User: What surface of the Pseudomonas Mov34/MPN/PAD-1 family protein does this 67-residue minibinder cover?

Target: MQPLSLIDRETCHLVVISSDVLELISRYQQSAPEDCEAGGILIGVMHGPHLEITGATEPQQTDKRSRMRFRRSEAGHQLILNRRWENSGGTENYVGEWHTHPERDPQPSSIDLREWSRASKRLGEPMIVIIGGQISNYYAVVDDRKCRVLHAISCIP

Starting design: MTRAERLLQMYLNVLHLFPDESEDELAQIVFEAWGIVDHRFRYSDEDLAELKRLYREAKAEGDYLLR

In silico complex, binder last:
Amino acid sequence: MQPLSLIDRETCHLVVISSDVLELISRYQQSAPEDCEAGGILIGVMHGPHLEITGATEPQQTDKRSRMRFRRSEAGHQLILNRRWENSGGTENYVGEWHTHPERDPQPSSIDLREWSRASKRLGEPMIVIIGGQISNYYAVVDDRKCRVLHAISCIP
Amino acid sequence: MTRAERLLQMYLNVLHLFPDESEDELAQIVFEAWGIVDHRFRYSDEDLAELKRLYREAKAEGDYLLR
Repeated sequence: MQPLSLIDRETCHLVVISSDVLELISRYQQSAPEDCEAGGILIGVMHGPHLEITGATEPQQTDKRSRMRFRRSEAGHQLILNRRWENSGGTENYVGEWHTHPERDPQPSSIDLREWSRASKRLGEPMIVIIGGQISNYYAVVDDRKCRVLHAISCIP
Repeated sequence: MTRAERLLQMYLNVLHLFPDESEDELAQIVFEAWGIVDHRFRYSDEDLAELKRLYREAKAEGDYLLR
């Protein structure tokens, strides 16, 4: 699996997703009807105005999961983030979040959009969101007031 | 696919997404994306010229690699 290069059409800023992150999300694909939603945070590095997504956290024991909902409990994910930040010398940081949907070509729900808007406002910076589906993934940047779909400029595995 | 073919595919994709933007600026974005993927990647004016040459060849033949 190769890295995925995406671009924001409004800013021309790049978002490059490592193959490790793409593979991680694909492992939690809801392939069977009973599979629960999974999710975590995204970790990345800035290259000027461009972003490289270098890591992601996996579901933690304290998270709540069902077929239709993933609810992240912060403590486990924060611990992993703190370790990545320290190990990178302060260059890797929180850049967004991911979760899965059971449908083939996912779109964000109204709940997703509201939660992302609140998270982005609290962060005070744009954040990346990924929804993993059965066939395709949804990639967007959330900037307080808008959710803008990111467009692939490289081959998607 | 060779590196040149992959770069050309990326270039065709950004040209499609940004039909009113400068061809040179979009080529630079393609090289920046490659540099994020491969931290050892370096490029020159010769690499830019080669990418533009491959694009002109594909355009002249009507053979675009998109979709």

Expert: It covers a patch of strands and nearby loops, where the target's nonpolar I7, L14, V16 and I153 lie among polar residues such as R9, H47, H50 and E52. The binder's first helix runs along the target loop from H151 to C155, and its second rests on the strands. All structures here, and whether each change helps or hurts binding, are computed predictions unconfirmed by experiment.

User: What does M10→L/H39→R do to the binder?

Expert: The pair is predicted to be strongly deleterious. M10, in the first helix, rests against target I153 and S154, while the binder's loop residue H39 only grazes target H47 and E52. The variant has no reliable modelled placement, and neither change can be blamed alone.

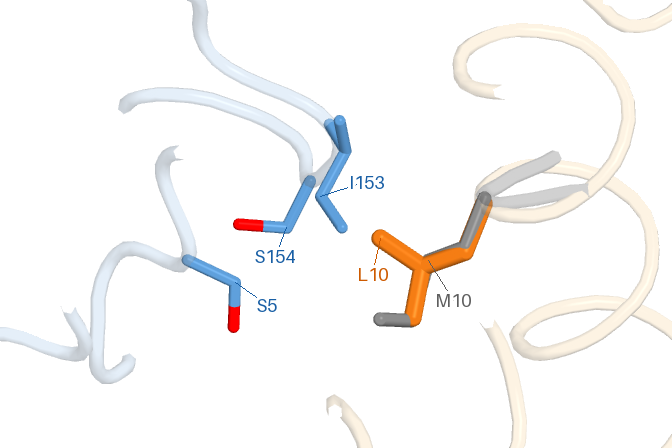
M10→L overlaid on the earlier pose near target S5, I153 and S154, with the old side chain gray, the new one orange and target residues blue. Here and below, any dashes link polar atoms that lie close in one sampled model; the text goes by what most predictions agree on, which may be fewer bonds.

User: What about A33→N?

Expert: It underperforms badly in silico. A33, in the second helix, sets its methyl group against target L14. With asparagine the binder's placement becomes uncertain, probably because a larger, polar group fits poorly against that leucine.

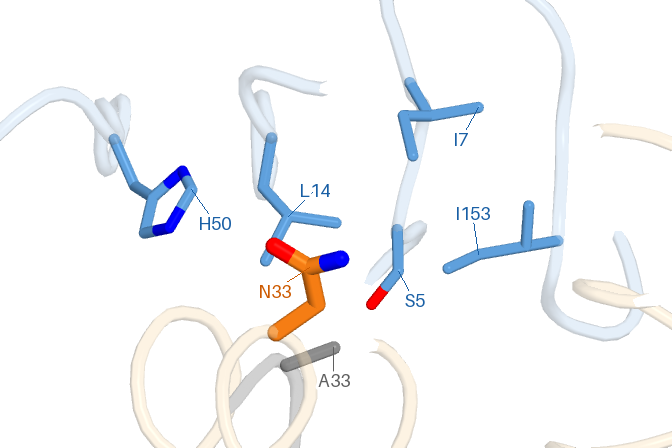
A33→N superimposed on the earlier pose, with target S5, I7, L14, H50 and I153.

User: How does L17→Y fare?

Expert: It is predicted to be neutral, so leucine stays. L17, in the first helix, touches target H151 and hydrogen-bonds through its backbone to target R9. Tyrosine leans on both but lacks that bond, which may be an even trade.

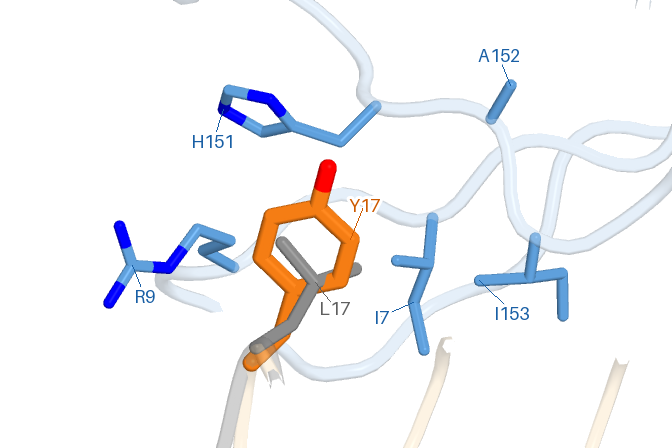
L17→Y beside target I7, R9 and H151.

User: And I36→K?

Expert: This is predicted to be very harmful. I36, in the second helix, nestles among target V16, H47, H50 and E52. Lysine might in principle pair with that glutamate, but no dependable complex emerges, suggesting that compact nonpolar packing matters more.

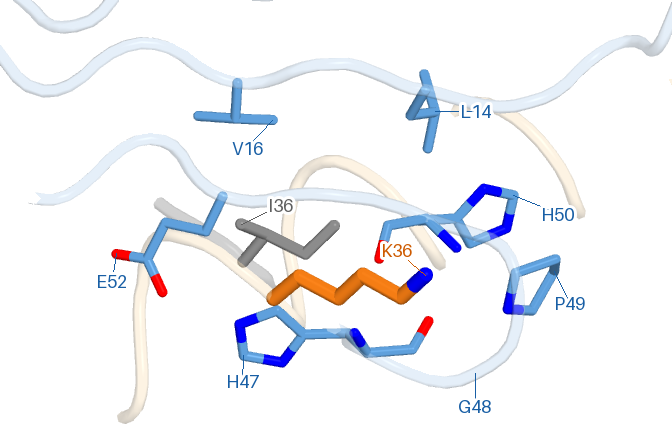
I36→K placed on the earlier pose among target V16, H47, H50 and E52.

User: What does I36→P do at the same position?

Expert: It also underperforms by a wide margin in silico, leaving the binding arrangement unresolved. Proline probably cannot fill isoleucine's space beside target V16, and its missing backbone amide hydrogen may disturb the helix.

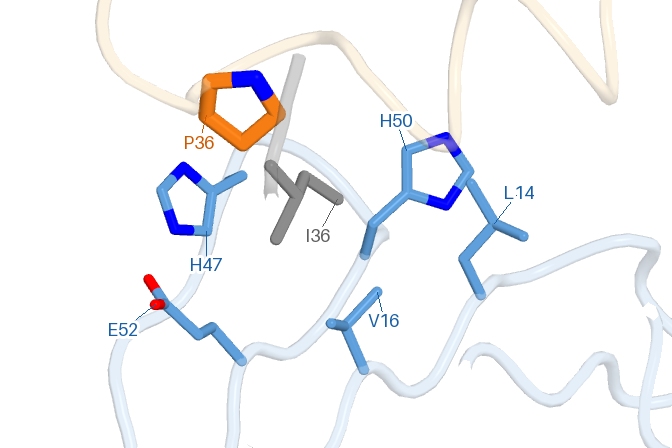
I36→P overlaid on the earlier pose near target V16, H47, H50 and E52.

User: How about M10→R?

Expert: The change is predicted to be highly deleterious. Methionine offers target I153 and S154 a flexible, uncharged chain, whereas arginine yields no trustworthy placement. The cost of burying a charge beside that isoleucine is a plausible reason.

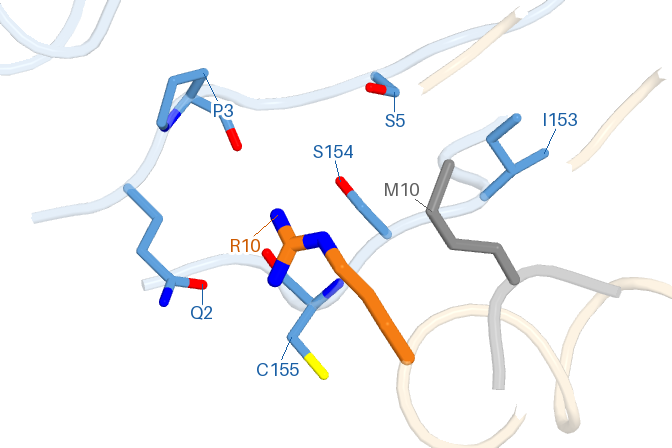
M10→R set on the earlier pose beside target P3, S5, I153 and S154.

User: What happens with R6→M?

Expert: It is predicted to be harmless but no better, and is not kept. R6, in the first helix, lies against target Q2, which methionine merely brushes. That contact appears to contribute little.

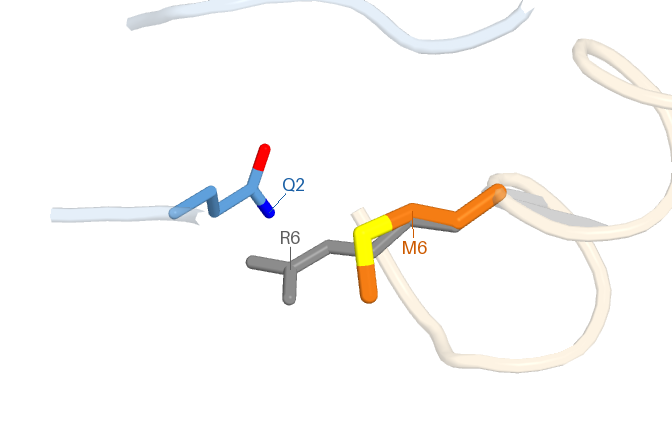
R6→M next to target Q2.

User: And E32→K/A33→R together?

Expert: They underperform severely in silico. In the second helix, E32 hydrogen-bonds to target H50 and A33 meets target L14, but the variant cannot be positioned with confidence. Crowding at binder position 33 would agree with the asparagine result, though these changes are not separated.

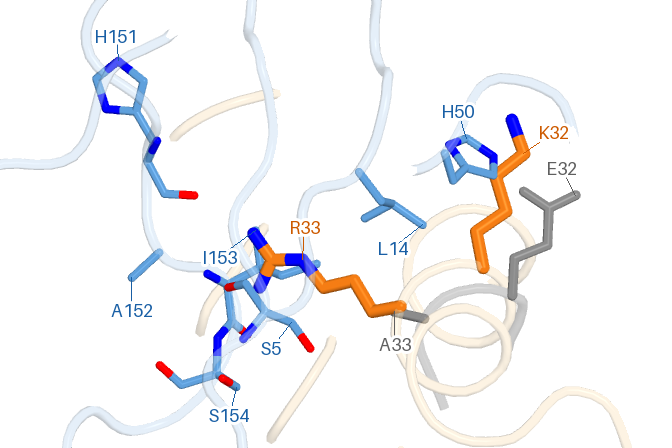
E32→K/A33→R superimposed on the earlier pose near target L14, H50 and I153.

User: What is the effect of I29→H?

Expert: It is predicted to be very harmful. I29, in the second helix, covers target C12 and L14, and histidine gives no convincing complex. Its flat, polar ring probably matches that nonpolar surface poorly.

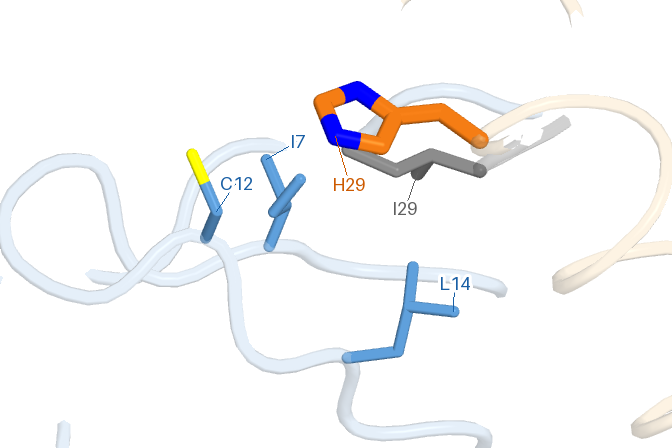
I29→H placed on the earlier pose by target I7, C12 and L14.

User: How does I29→W/E32→Q compare?

Expert: In silico it greatly underperforms the starting design, still the best design so far. Without a reliable placement, it is unclear what replaces the packing against target C12 and L14 or the hydrogen bond to target H50. Tryptophan may be too bulky, but glutamine could share the blame.

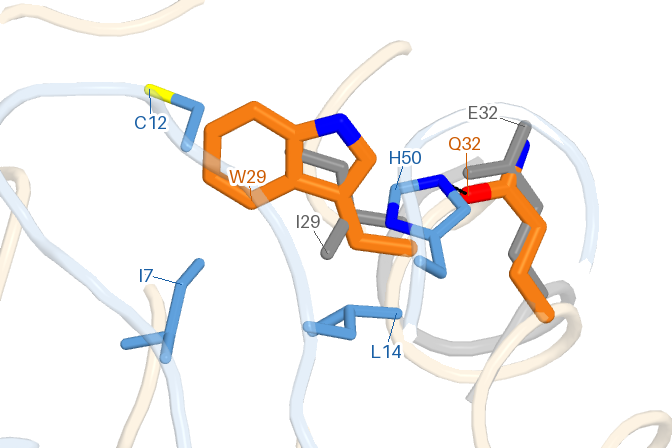
I29→W/E32→Q with target I7, C12, L14 and H50.

User: What about M10→F/F18→W?

Expert: This combination is predicted to be strongly deleterious. F18, in the binder loop after the first helix, fits against target I7, R9 and C12, while M10 meets target I153 and S154. Both replacements add bulk, so crowding may explain why no clear complex forms in the prediction, but either could be responsible.

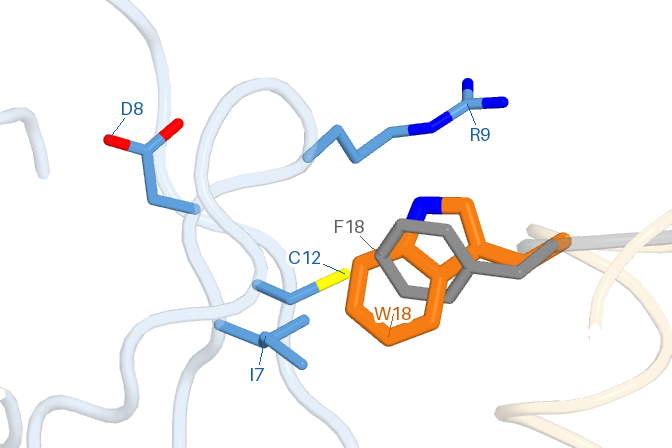
F18→W overlaid on the earlier pose near target I7, D8, R9 and C12.

User: And F18→E?

Expert: It underperforms heavily in silico, with no dependable bound arrangement. Glutamate could conceivably pair with target R9, but it removes the aromatic ring that covers target I7 and C12. That nonpolar cover seems to be what the site needs.

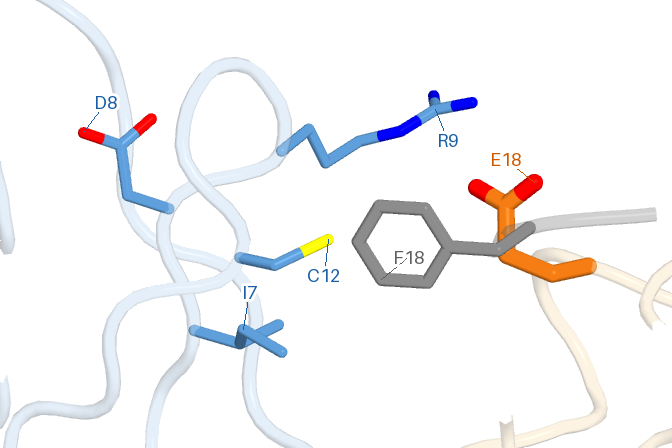
F18→E set on the earlier pose beside target I7, D8, R9 and C12.

User: What does E32→R do?

Expert: It is predicted to be beneficial, and this variant becomes the best design so far. Glutamate's hydrogen bond to target H50 gives way to arginine packing against both H50 and L14 of the target. The longer side chain plausibly covers more surface while keeping its charge near solvent. Target L14 also gains contact with binder I36 and loses it with binder I29.

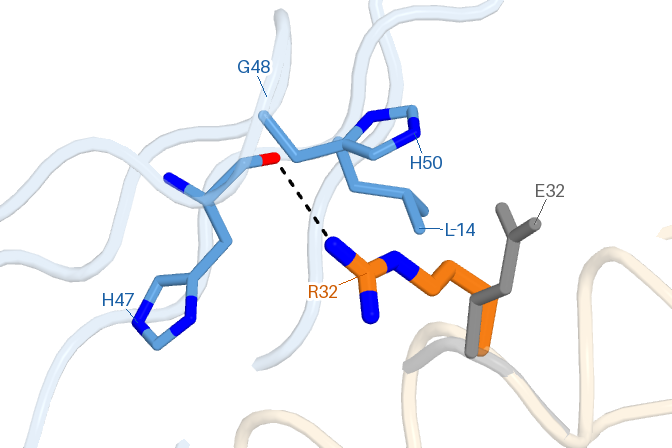
E32→R beside target L14, H47 and H50.

User: What happens when L17→V is added?

Expert: The variant outperforms the best design so far in silico, so valine is carried forward with R32. It preserves the backbone hydrogen bond to target R9 and the contact with target H151, and adds packing against target I7 and R9. Its shorter, branched shape may settle more closely there.

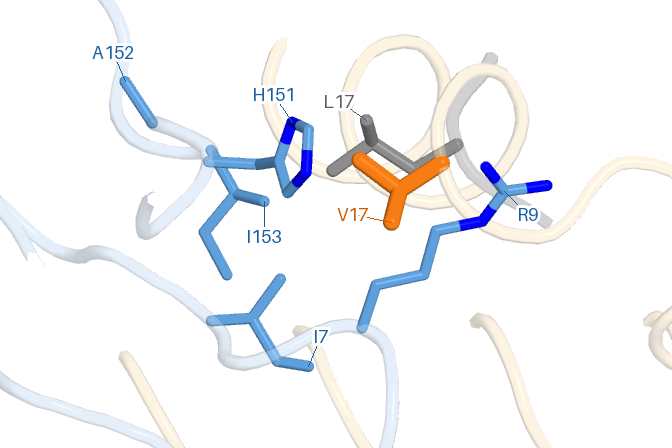
L17→V among target I7, R9 and H151.

User: How about V17→L/W34→E?

Expert: The pair is predicted to be helpful, and both changes are kept. The restored leucine loses target I7 but retains target R9 and H151, and binder I29 regains target L14. Position 34, in the binder's second helix, makes no lasting target contact with either side chain.

This variant differs from the one carrying only E32→R by W34→E alone, and ranks above it, which points to that change as the source of the gain. Direct contacts do not explain why, though glutamate may suit the binder's own helix better.

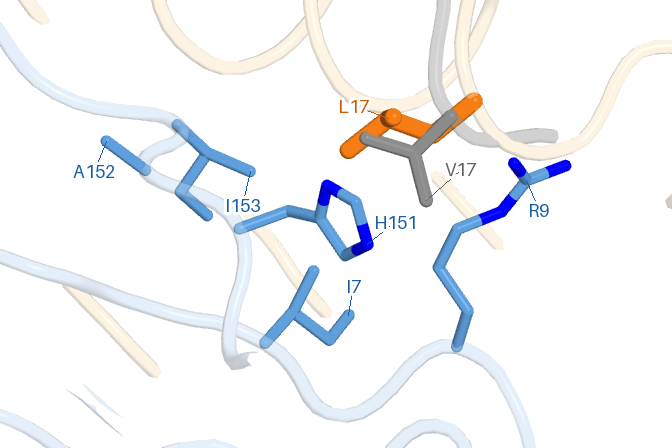
V17→L near target I7, R9 and H151.

User: And M10→I?

Expert: It is predicted to be highly deleterious, so methionine stays. Isoleucine still touches target I153 and S154. Elsewhere, binder I36 picks up target L14 and H50, binder H39 hydrogen-bonds to target E52, and binder I29 loses target L14. These contacts do not account for so large a drop. Every variant that replaces M10 fares poorly, hinting that a flexible, unbranched, uncharged chain fits best.

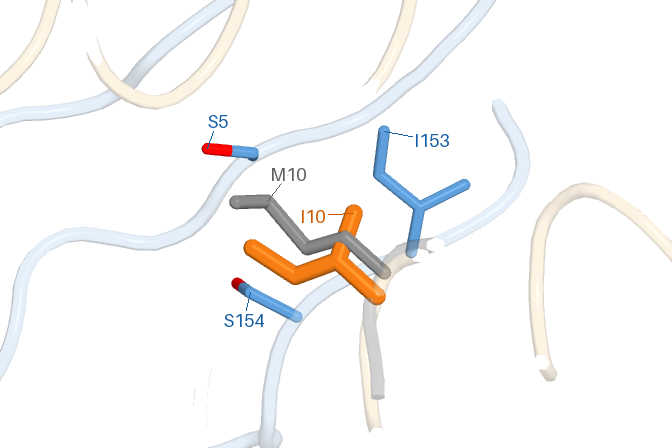
M10→I beside target S5, I153 and S154.

User: Which design is best overall?

Expert: The one carrying E32→R/W34→E, with leucine back at position 17. It far outperforms the starting design in silico, and its interface is predicted with confidence.

Final design: MTRAERLLQMYLNVLHLFPDESEDELAQIVFRAEGIVDHRFRYSDEDLAELKRLYREAKAEGDYLLR

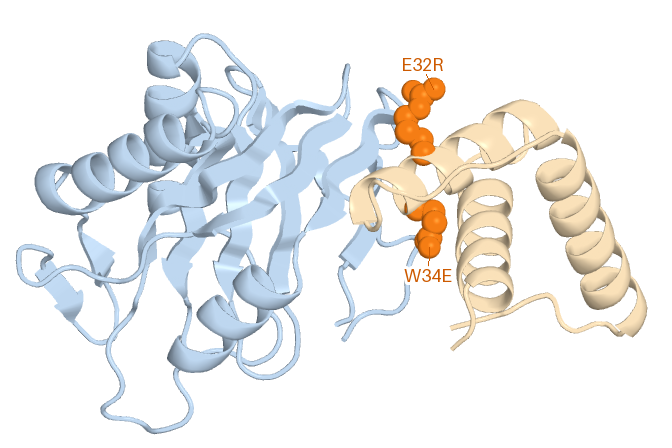
The whole final complex, with the target pale blue, the binder pale orange and the side chains changed by E32→R/W34→E as orange spheres.

User: What does this target want from a binder?

Expert: The predictions favor closely fitted nonpolar side chains. On the binder, that means methionine at 10 against target I153, phenylalanine at 18 over target I7 and C12, isoleucine at 29 and a small alanine at 33 against target L14, and isoleucine at 36 beside target V16. Binder Q9 and N13 add hydrogen bonds to the target backbone at C155 and I153, though no variant tests them.

Around that core, the predictions prefer arginine to glutamate at binder position 32, and glutamate to tryptophan at 34, outside the direct contacts. Position 17 accepts leucine, tyrosine or valine, with valine ahead of leucine when compared directly, and position 6 tolerates methionine. They disfavor charged or polar replacements in the core, a branched isoleucine at 10 and proline at 36. Extra bulk in the core also looks risky, although that evidence comes mostly from paired changes.